# Fitting an antibody to a charged face of UPF0102 protein DMG59_12490

This site on UPF0102 protein DMG59_12490, from Acidobacteriota, mixes acidic side chains with arginines and hydrophobic groups. An antibody Fv must pair with the charges it covers while fitting the surface between them. All structures and binding outcomes here are computed predictions, not experimental measurements.

Target: MIGTIADWLRHARRRRTWSADLATGRRGEDLAHRFLRRRGFTIVARNYRLAAGDAEADLIAWDGEDLVFVEVKTRQSSEYGPPERAISDEKRAHLLRVAREYTRKTGTPWERIRFDIVSVVLTQPPELKLIRNALRLKSSYGR

Starting Fv: VH: QVQLVQSGAEVKKPGASVKVSCKAFGYTFTNFSIHWVRQAPGQGLEWVGWILPAFNKKNYAQKFQGRVTMTRDTSISTAYMELSRLRSDDTAVYYCARSETGYGRLTIWGQGTMVTVSS VL: DIQMTQSPSSVSASVGDRVTIACRASESTDDEVNWYQQRPGKAPQLLIYATSTLQSGVPSRFSGSGSGTDFTLTINSLQPEDFATYYCQQKYKQPYTFGGGTKLEIK

This is the structural model for those sequences.
Amino acid sequence: MIGTIADWLRHARRRRTWSADLATGRRGEDLAHRFLRRRGFTIVARNYRLAAGDAEADLIAWDGEDLVFVEVKTRQSSEYGPPERAISDEKRAHLLRVAREYTRKTGTPWERIRFDIVSVVLTQPPELKLIRNALRLKSSYGR
Amino acid sequence: QVQLVQSGAEVKKPGASVKVSCKAFGYTFTNFSIHWVRQAPGQGLEWVGWILPAFNKKNYAQKFQGRVTMTRDTSISTAYMELSRLRSDDTAVYYCARSETGYGRLTIWGQGTMVTVSS
Amino acid sequence: DIQMTQSPSSVSASVGDRVTIACRASESTDDEVNWYQQRPGKAPQLLIYATSTLQSGVPSRFSGSGSGTDFTLTINSLQPEDFATYYCQQKYKQPYTFGGGTKLEIK
């Protein structure tokens, strides 16, 4: 049991802040989902997570002949700077692991996958942008 | 090395069907989709559709829906396009092309197959 | 269907000239526009994808630009081998429509 009112209030405030961040992320994902559907994508998975729970793809979708792993980047309109348009090396490694498991399980050829970003800025109305092929998979030995 | 080789020219009467083949060399056939594009004499390029051999997944331009069938035989690395109920305005060179991931890039093209529809 | 309108339909130019070819989409393509070159009697060859990215092996005298619905292909310092027909294609929404083509002829 939390032993003081101050400790309880501190805990409650953290929980509320955490819930607001989750709600922002969930709203961003909902908006991205609808945005991609309007563009003709077929969403096949949302918040797909490896069994170990250490890597996740926000959305997985078919865009015509391509199987696309989508990262949703959401920010409030009050946040400074543009939404991130690049994928960190660590996130890259995680997305590749998700993609390898998903494609192995579904039999999708590796040559048909793509990684995209959907940028969401929660203005009124929300601003969404699709950044296709945000993570390049070119072989270092490719010709 | 990497190449697509198409079947030879065909002459058909109106109402007939034609089946054009496209054999892949130098790469893993099932890993890339094949697009079909046609060009009537003196005219521009017209997109017909694509097939993804791994899943036999396909999509056709609405104009050809109901008349075109795209198939493949993975054991011989060959894609096919069959067009039925031929009309004189189906006279064209038919190309197959391999699509690259990401941007729908058609980087490897077959040599083309002339299909002539005349009475 | 997204309509792709190319202009001009033909252009006459001399070796060494700079040529600009326009392509307009009937609706936004999210910059998913590719450019192809077709020499007489040959299959098309990819020059540019995603509006402005040069395909491997394509000379740097070719460049692409544009956004939204308006796109251009520019050829700097024309060479004899550049006399061909050029097509834009949108890859944003199926059917993946081509423009009507621009024939580049020697003056």

Numbering is sequential along each chain. Antibody residues are marked VH or VL, and unmarked residues belong to the target.

## The surface around Pro109, Glu111 and Arg112

Problem 1. VH Ala54 rests against Pro109, while VL Asp31 has no lasting target contact. What do VH A54V and VL D31E do?

Solution. The modelled interface improves, and both replacements carry forward. VH Val54 still meets Pro109, perhaps covering it better, while VL Glu31 stays unengaged. VL Lys91 gains a salt bridge to Glu65, although VH Tyr103 loses its hydrogen bond to Asn133.

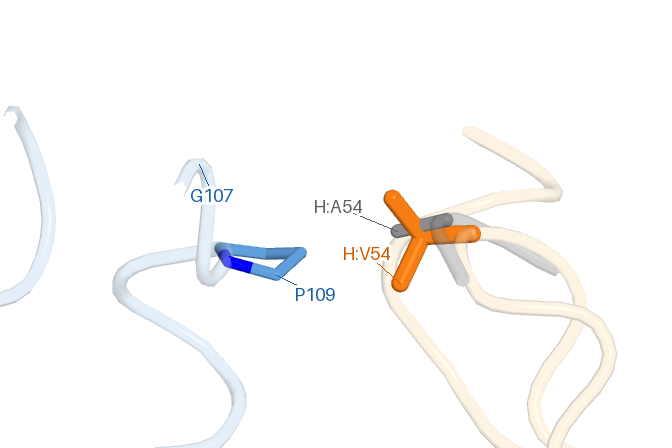
VH A54V beside Gly107 and Pro109, with the old side chain gray, the new one orange and target residues blue. These views use one predicted model apiece and draw its polar contacts as dashes; the discussion ignores those that don't recur across predictions.

Problem 2. VH Thr101 touches Glu111 and Arg112 and hydrogen-bonds to the Glu111 backbone. VL Glu32 pairs with Arg132. How do VH T101P and VL E32P fare?

Solution. The pair is predicted to be harmless but is not kept. The hydrogen bond and salt bridge disappear, so the contacts do not explain this tolerance.

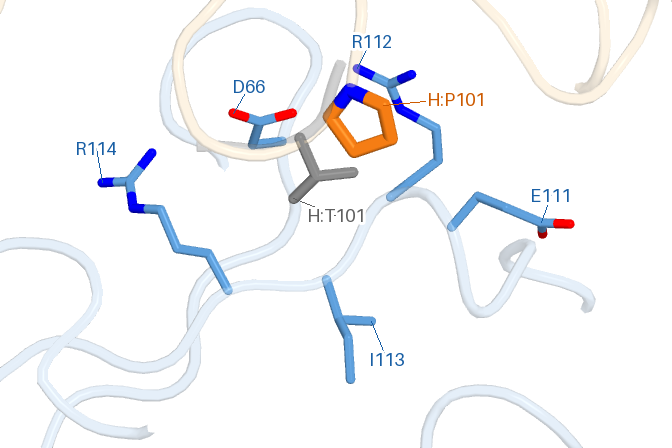
VH T101P near Glu111 and Arg112.

Problem 3. VH T101F replaces the same threonine, and VL Y92W replaces a tyrosine lying against Arg39. What follows?

Solution. This variant is expected to be a much weaker binder and cannot be placed reliably. Either larger side chain might crowd the interface.

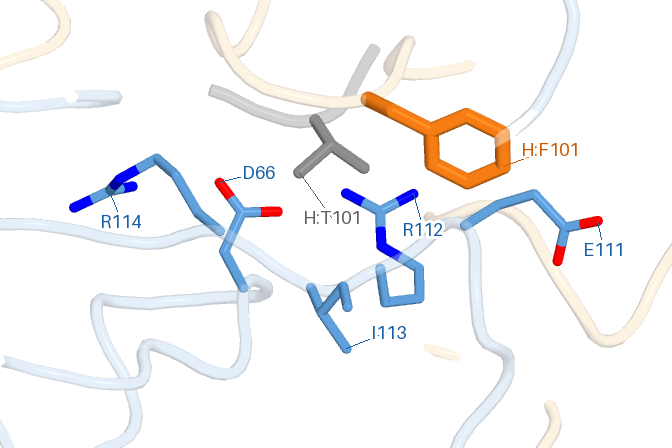
VH T101F near Glu111, Arg112 and Ile113.

Problem 4. VH Leu52 contacts Trp62 and Arg112, and VL Asp30 pairs with Arg39. What about VH L52F with VL D30N?

Solution. The modelled interface deteriorates sharply, leaving no dependable pose. Added bulk, lost charge or both could be responsible.

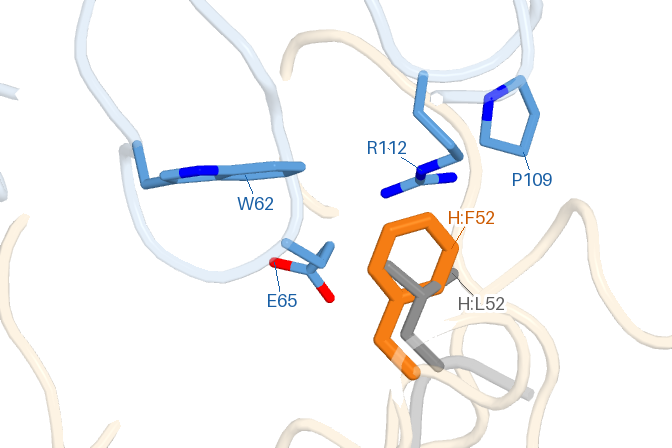
VH L52F near Trp62 and Arg112.

Problem 5. VH Trp50 covers Gly64 and Glu65, while VH Thr101 holds the Glu111 backbone. What happens with VH W50R and VH T101Q?

Solution. They are predicted to be very harmful, and the binding geometry becomes uncertain. Losing the broad tryptophan ring is one plausible cause.

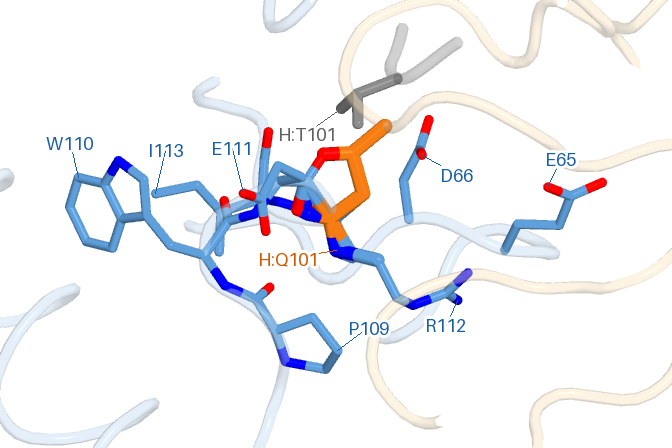
VH T101Q near Glu111, Arg112 and Ile113.

Problem 6. VH T101S removes a methyl group beside Glu111 and Arg112, while VL P95R replaces a proline without steady target contact. What results?

Solution. The variant is expected to be a stronger binder and becomes the best design so far. VH Ser101 hydrogen-bonds to the Ile113 backbone, and VL Glu31 now pairs with Arg39 and Arg132. VL Arg95 has no stable partner but might act through loop shape, so neither replacement earns sole credit.

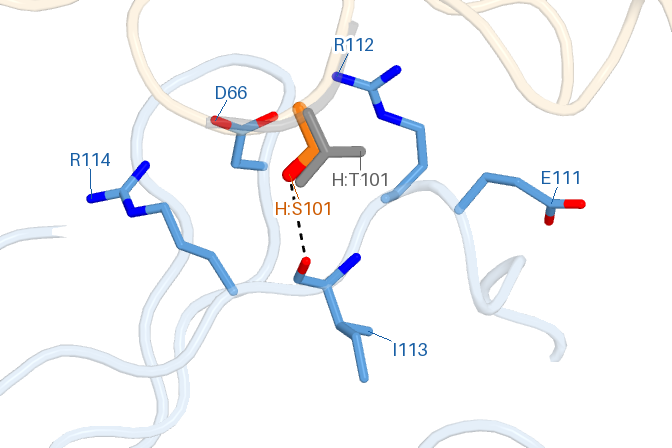
VH T101S near Arg112 and Ile113.

## The acidic loop around Glu65 and its neighbours

Problem 7. VH Tyr103 lies against Asn133, and VL Tyr96 hydrogen-bonds to Glu65. How do VH Y103K and VL Y96R compare?

Solution. The modelled interface deteriorates greatly. VL Arg96 forms a salt bridge with Glu65, but VH Lys103 disengages and VL Glu31 loses its bridge to Arg39. The new charge pair apparently cannot offset the losses.

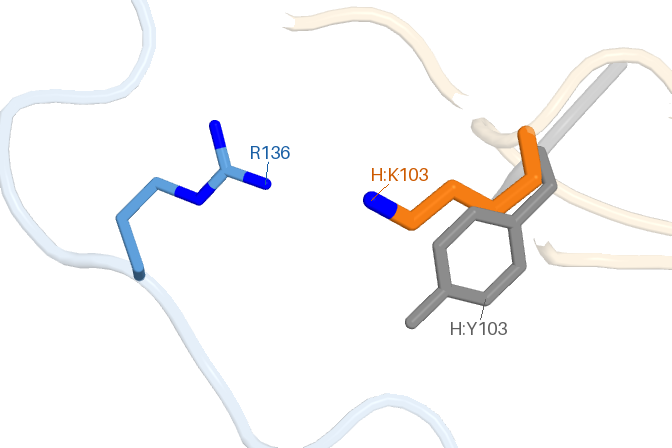
VH Y103K with Arg136, the old binder overlaid on the new pose.

Problem 8. VH Ser33 hydrogen-bonds to Glu65, while VL Asp30 now only grazes Arg39. What do VH S33R and VL D30Q bring?

Solution. A far weaker binder is expected, with no trustworthy placement. Arginine complements Glu65 in charge but may not fit the serine's space.

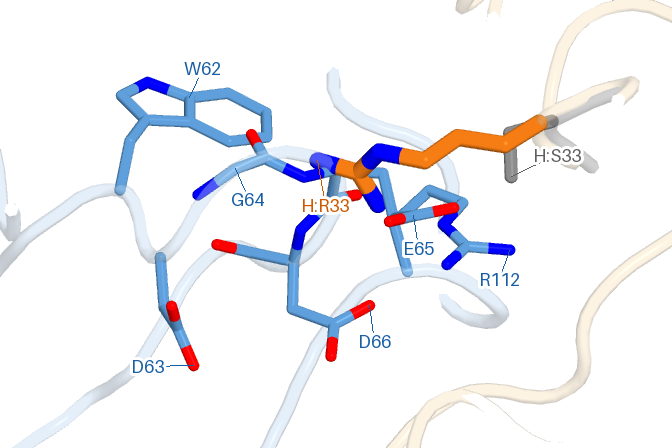
VH S33R near Glu65, overlaid on the earlier pose.

Problem 9. VH Ser33 bonds to Glu65, and VH Ser101 to the Ile113 backbone. What is the effect of VH S33N with VH S101Y?

Solution. The combination is predicted to be severely harmful. No clear pose emerges, possibly because larger side chains disrupt these close polar contacts.

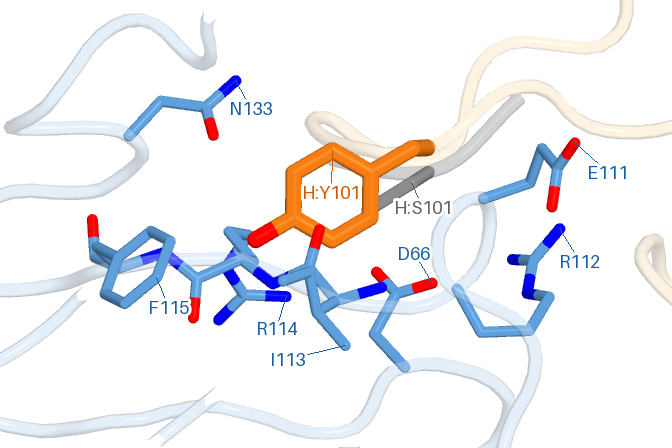
VH S101Y near Arg112 and Ile113, overlaid on the earlier pose.

Problem 10. VH Leu52 touches Trp62, Glu65 and Arg112, and VH Ser101 meets Arg112 and Ile113. How does VH L52F fare with VH S101R?

Solution. The modelled interface holds level, and neither replacement is kept. VH Phe52 contacts Trp62, Pro109 and Arg112. VH Arg101 bonds to the backbones of Trp110, Glu111 and Ile113 and reaches Leu137. Size alone therefore seems not to decide what this position accepts.

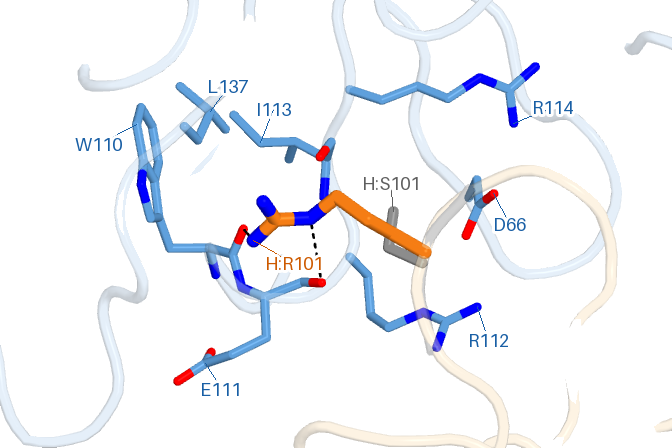
VH S101R with Trp110, Glu111, Ile113 and Leu137.

Problem 11. VL Lys91 pairs with Asp63 and Asp66, while VH Ser101 bonds to Ile113. What follows from VH S101Y and VL K91Y?

Solution. Much weaker binding is predicted, and the pose is unresolved. Removing a positive charge among acids is probably costly, although VH Tyr101 is also suspect after round 9.

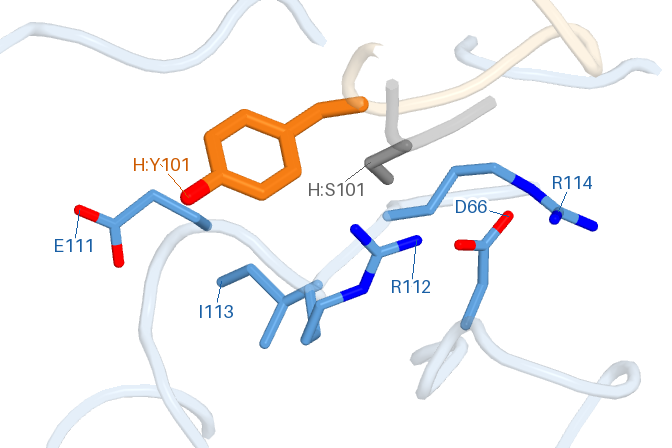
VH S101Y near Asp66 and Ile113, overlaid on the earlier pose.

## The Arg39 flank and the Glu111 edge

Problem 12. VL Glu31 pairs with Arg39 and Arg132, and VL Gln94 bonds to the Arg39 and Gly40 backbones. What do VL E31G and VL Q94G do?

Solution. Together they are predicted to be helpful, and both join the best design so far. The glycines hardly reach the target, but VL Lys91 regains its bridge to Glu65 and settles against Asp63, while the VH Gly102 backbone bonds to Asn133. Smaller, more flexible residues may let the loops seat better.

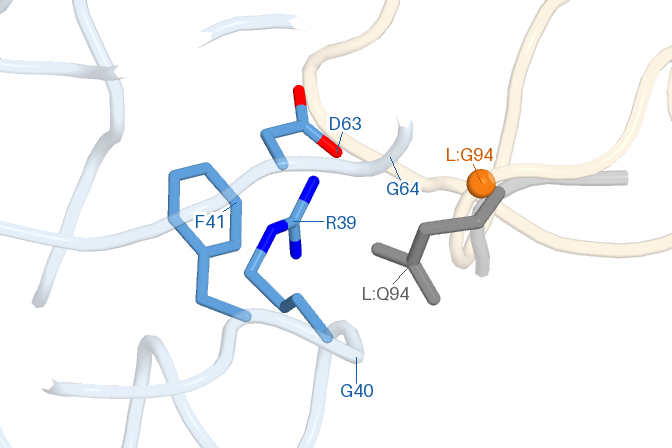
VL Q94G near Arg39, Gly40, Asp63 and Gly64.

Problem 13. VH Ser101 now bonds to the Glu111 and Ile113 backbones, and VH Arg105 has no persistent target partner. What about VH S101P with VH R105Q?

Solution. The modelled interface deteriorates. VH Pro101 touches Glu111 but cannot donate hydrogen bonds, and VH Gly102 loses its bond to Asn133. VH Gln105 stays unengaged. Proline may cost more than in round 2 because serine offers more to lose, though the accompanying replacements also differ.

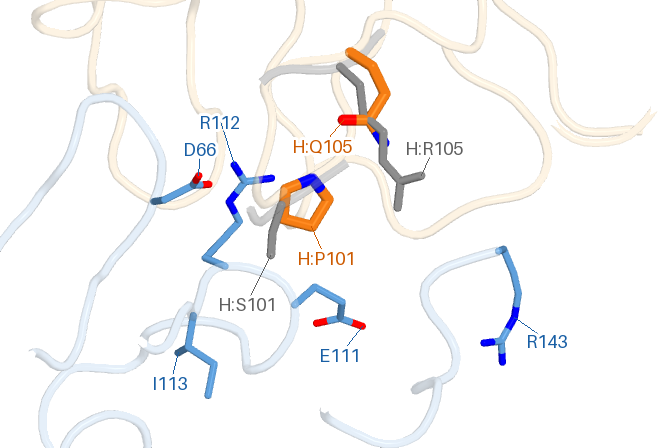
VH S101P and VH R105Q with Glu111, Arg112 and Ile113.

Problem 14. VH Ser99 brushes Glu65 and Arg112, and VL Tyr96 bonds to Glu65. What happens with VH S99E and VL Y96K?

Solution. This is expected to be a far weaker binder. The pose shifts, VL Lys96 pairs with Glu111, and VH Gly102 loses its bond to Asp66. VH Glu99 also lies near Glu111, where repulsion may contribute.

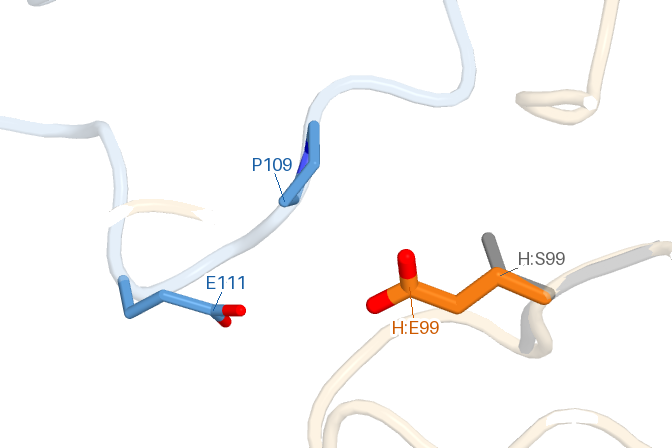
VH S99E near Pro109 and Glu111, the old binder overlaid on the new pose.

Problem 15. VL Asp30 pairs with Arg39 and Lys129 and bonds to the Leu130 backbone. VL Tyr92 skims Arg38 and Arg39. How do VL D30Q and VL Y92W fare?

Solution. They are predicted to be harmless but are not adopted. VL Gln30 bonds to the Leu128 and Leu130 backbones, and VL Trp92 leans on Arg39, perhaps offsetting the lost salt bridges. This points suspicion toward VH T101F in round 3 and VH S33R in round 8, although the backgrounds differ.

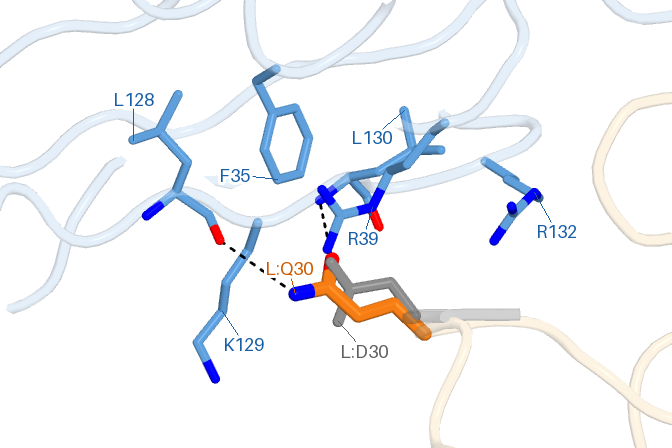
VL D30Q near Arg39, Leu128, Lys129 and Leu130.

Problem 16. VH Phe32 rests on Glu111, and VL Gly31 scarcely reaches Arg132. What do VH F32H and VL G31V change?

Solution. Predicted binding stays about the same, and neither is retained. VH His32 keeps the Glu111 contact. VL Val31 meets Arg132, possibly balancing the lost bond between VH Ser101 and Glu111.

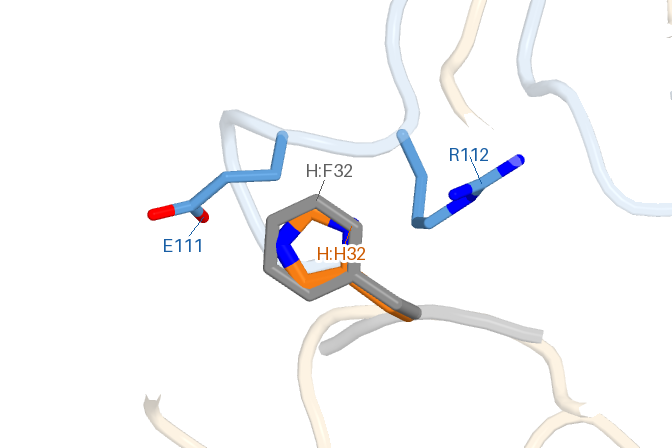
VH F32H beside Glu111 and Arg112.

## The whole interface

The best design overall comes from round 12 and is expected to be a much stronger binder than the start. Its net replacements are VH A54V and T101S, plus VL D31G, Q94G and P95R.

Final Fv: VH: QVQLVQSGAEVKKPGASVKVSCKAFGYTFTNFSIHWVRQAPGQGLEWVGWILPVFNKKNYAQKFQGRVTMTRDTSISTAYMELSRLRSDDTAVYYCARSESGYGRLTIWGQGTMVTVSS VL: DIQMTQSPSSVSASVGDRVTIACRASESTDGEVNWYQQRPGKAPQLLIYATSTLQSGVPSRFSGSGSGTDFTLTINSLQPEDFATYYCQQKYKGRYTFGGGTKLEIK

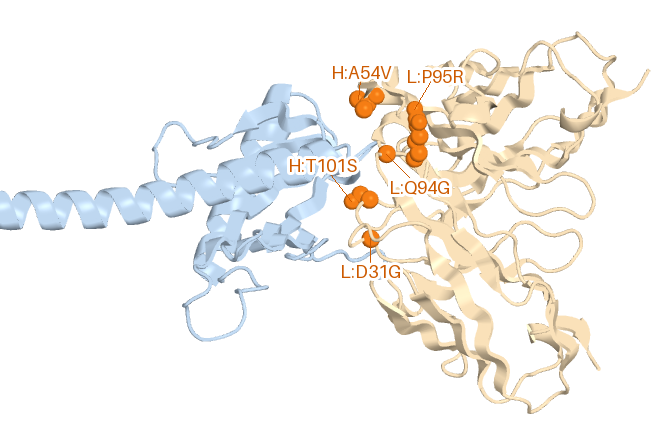
The final complex, with the target pale blue, the binder pale orange and side chains differing from the start as orange spheres.

The predictions favor hydrogen-bond donors around Glu65 (VH Ser33, VH His35 and VL Tyr96), with a positive VL Lys91 beside Glu65 and Asp66. Hydrophobic side chains supply the packing: VH Trp50 on Gly64 and Glu65, VH Leu52 on Arg112, VH Val54 on Pro109 and VH Phe55 on Trp62. The predictions also favor a donor such as VH Ser101 facing the Glu111 and Ile113 backbones, an acidic or polar VL residue 30 near Leu130, and the glycine pair at VL 31 and 94.

Because replacements come in pairs, the cautions are inferences. The predictions argue against aromatic rings at VH 101, larger residues at VH 33, an acid at VH 99, and trading VH Trp50, VH Tyr103 or VL Tyr96 for positive charges.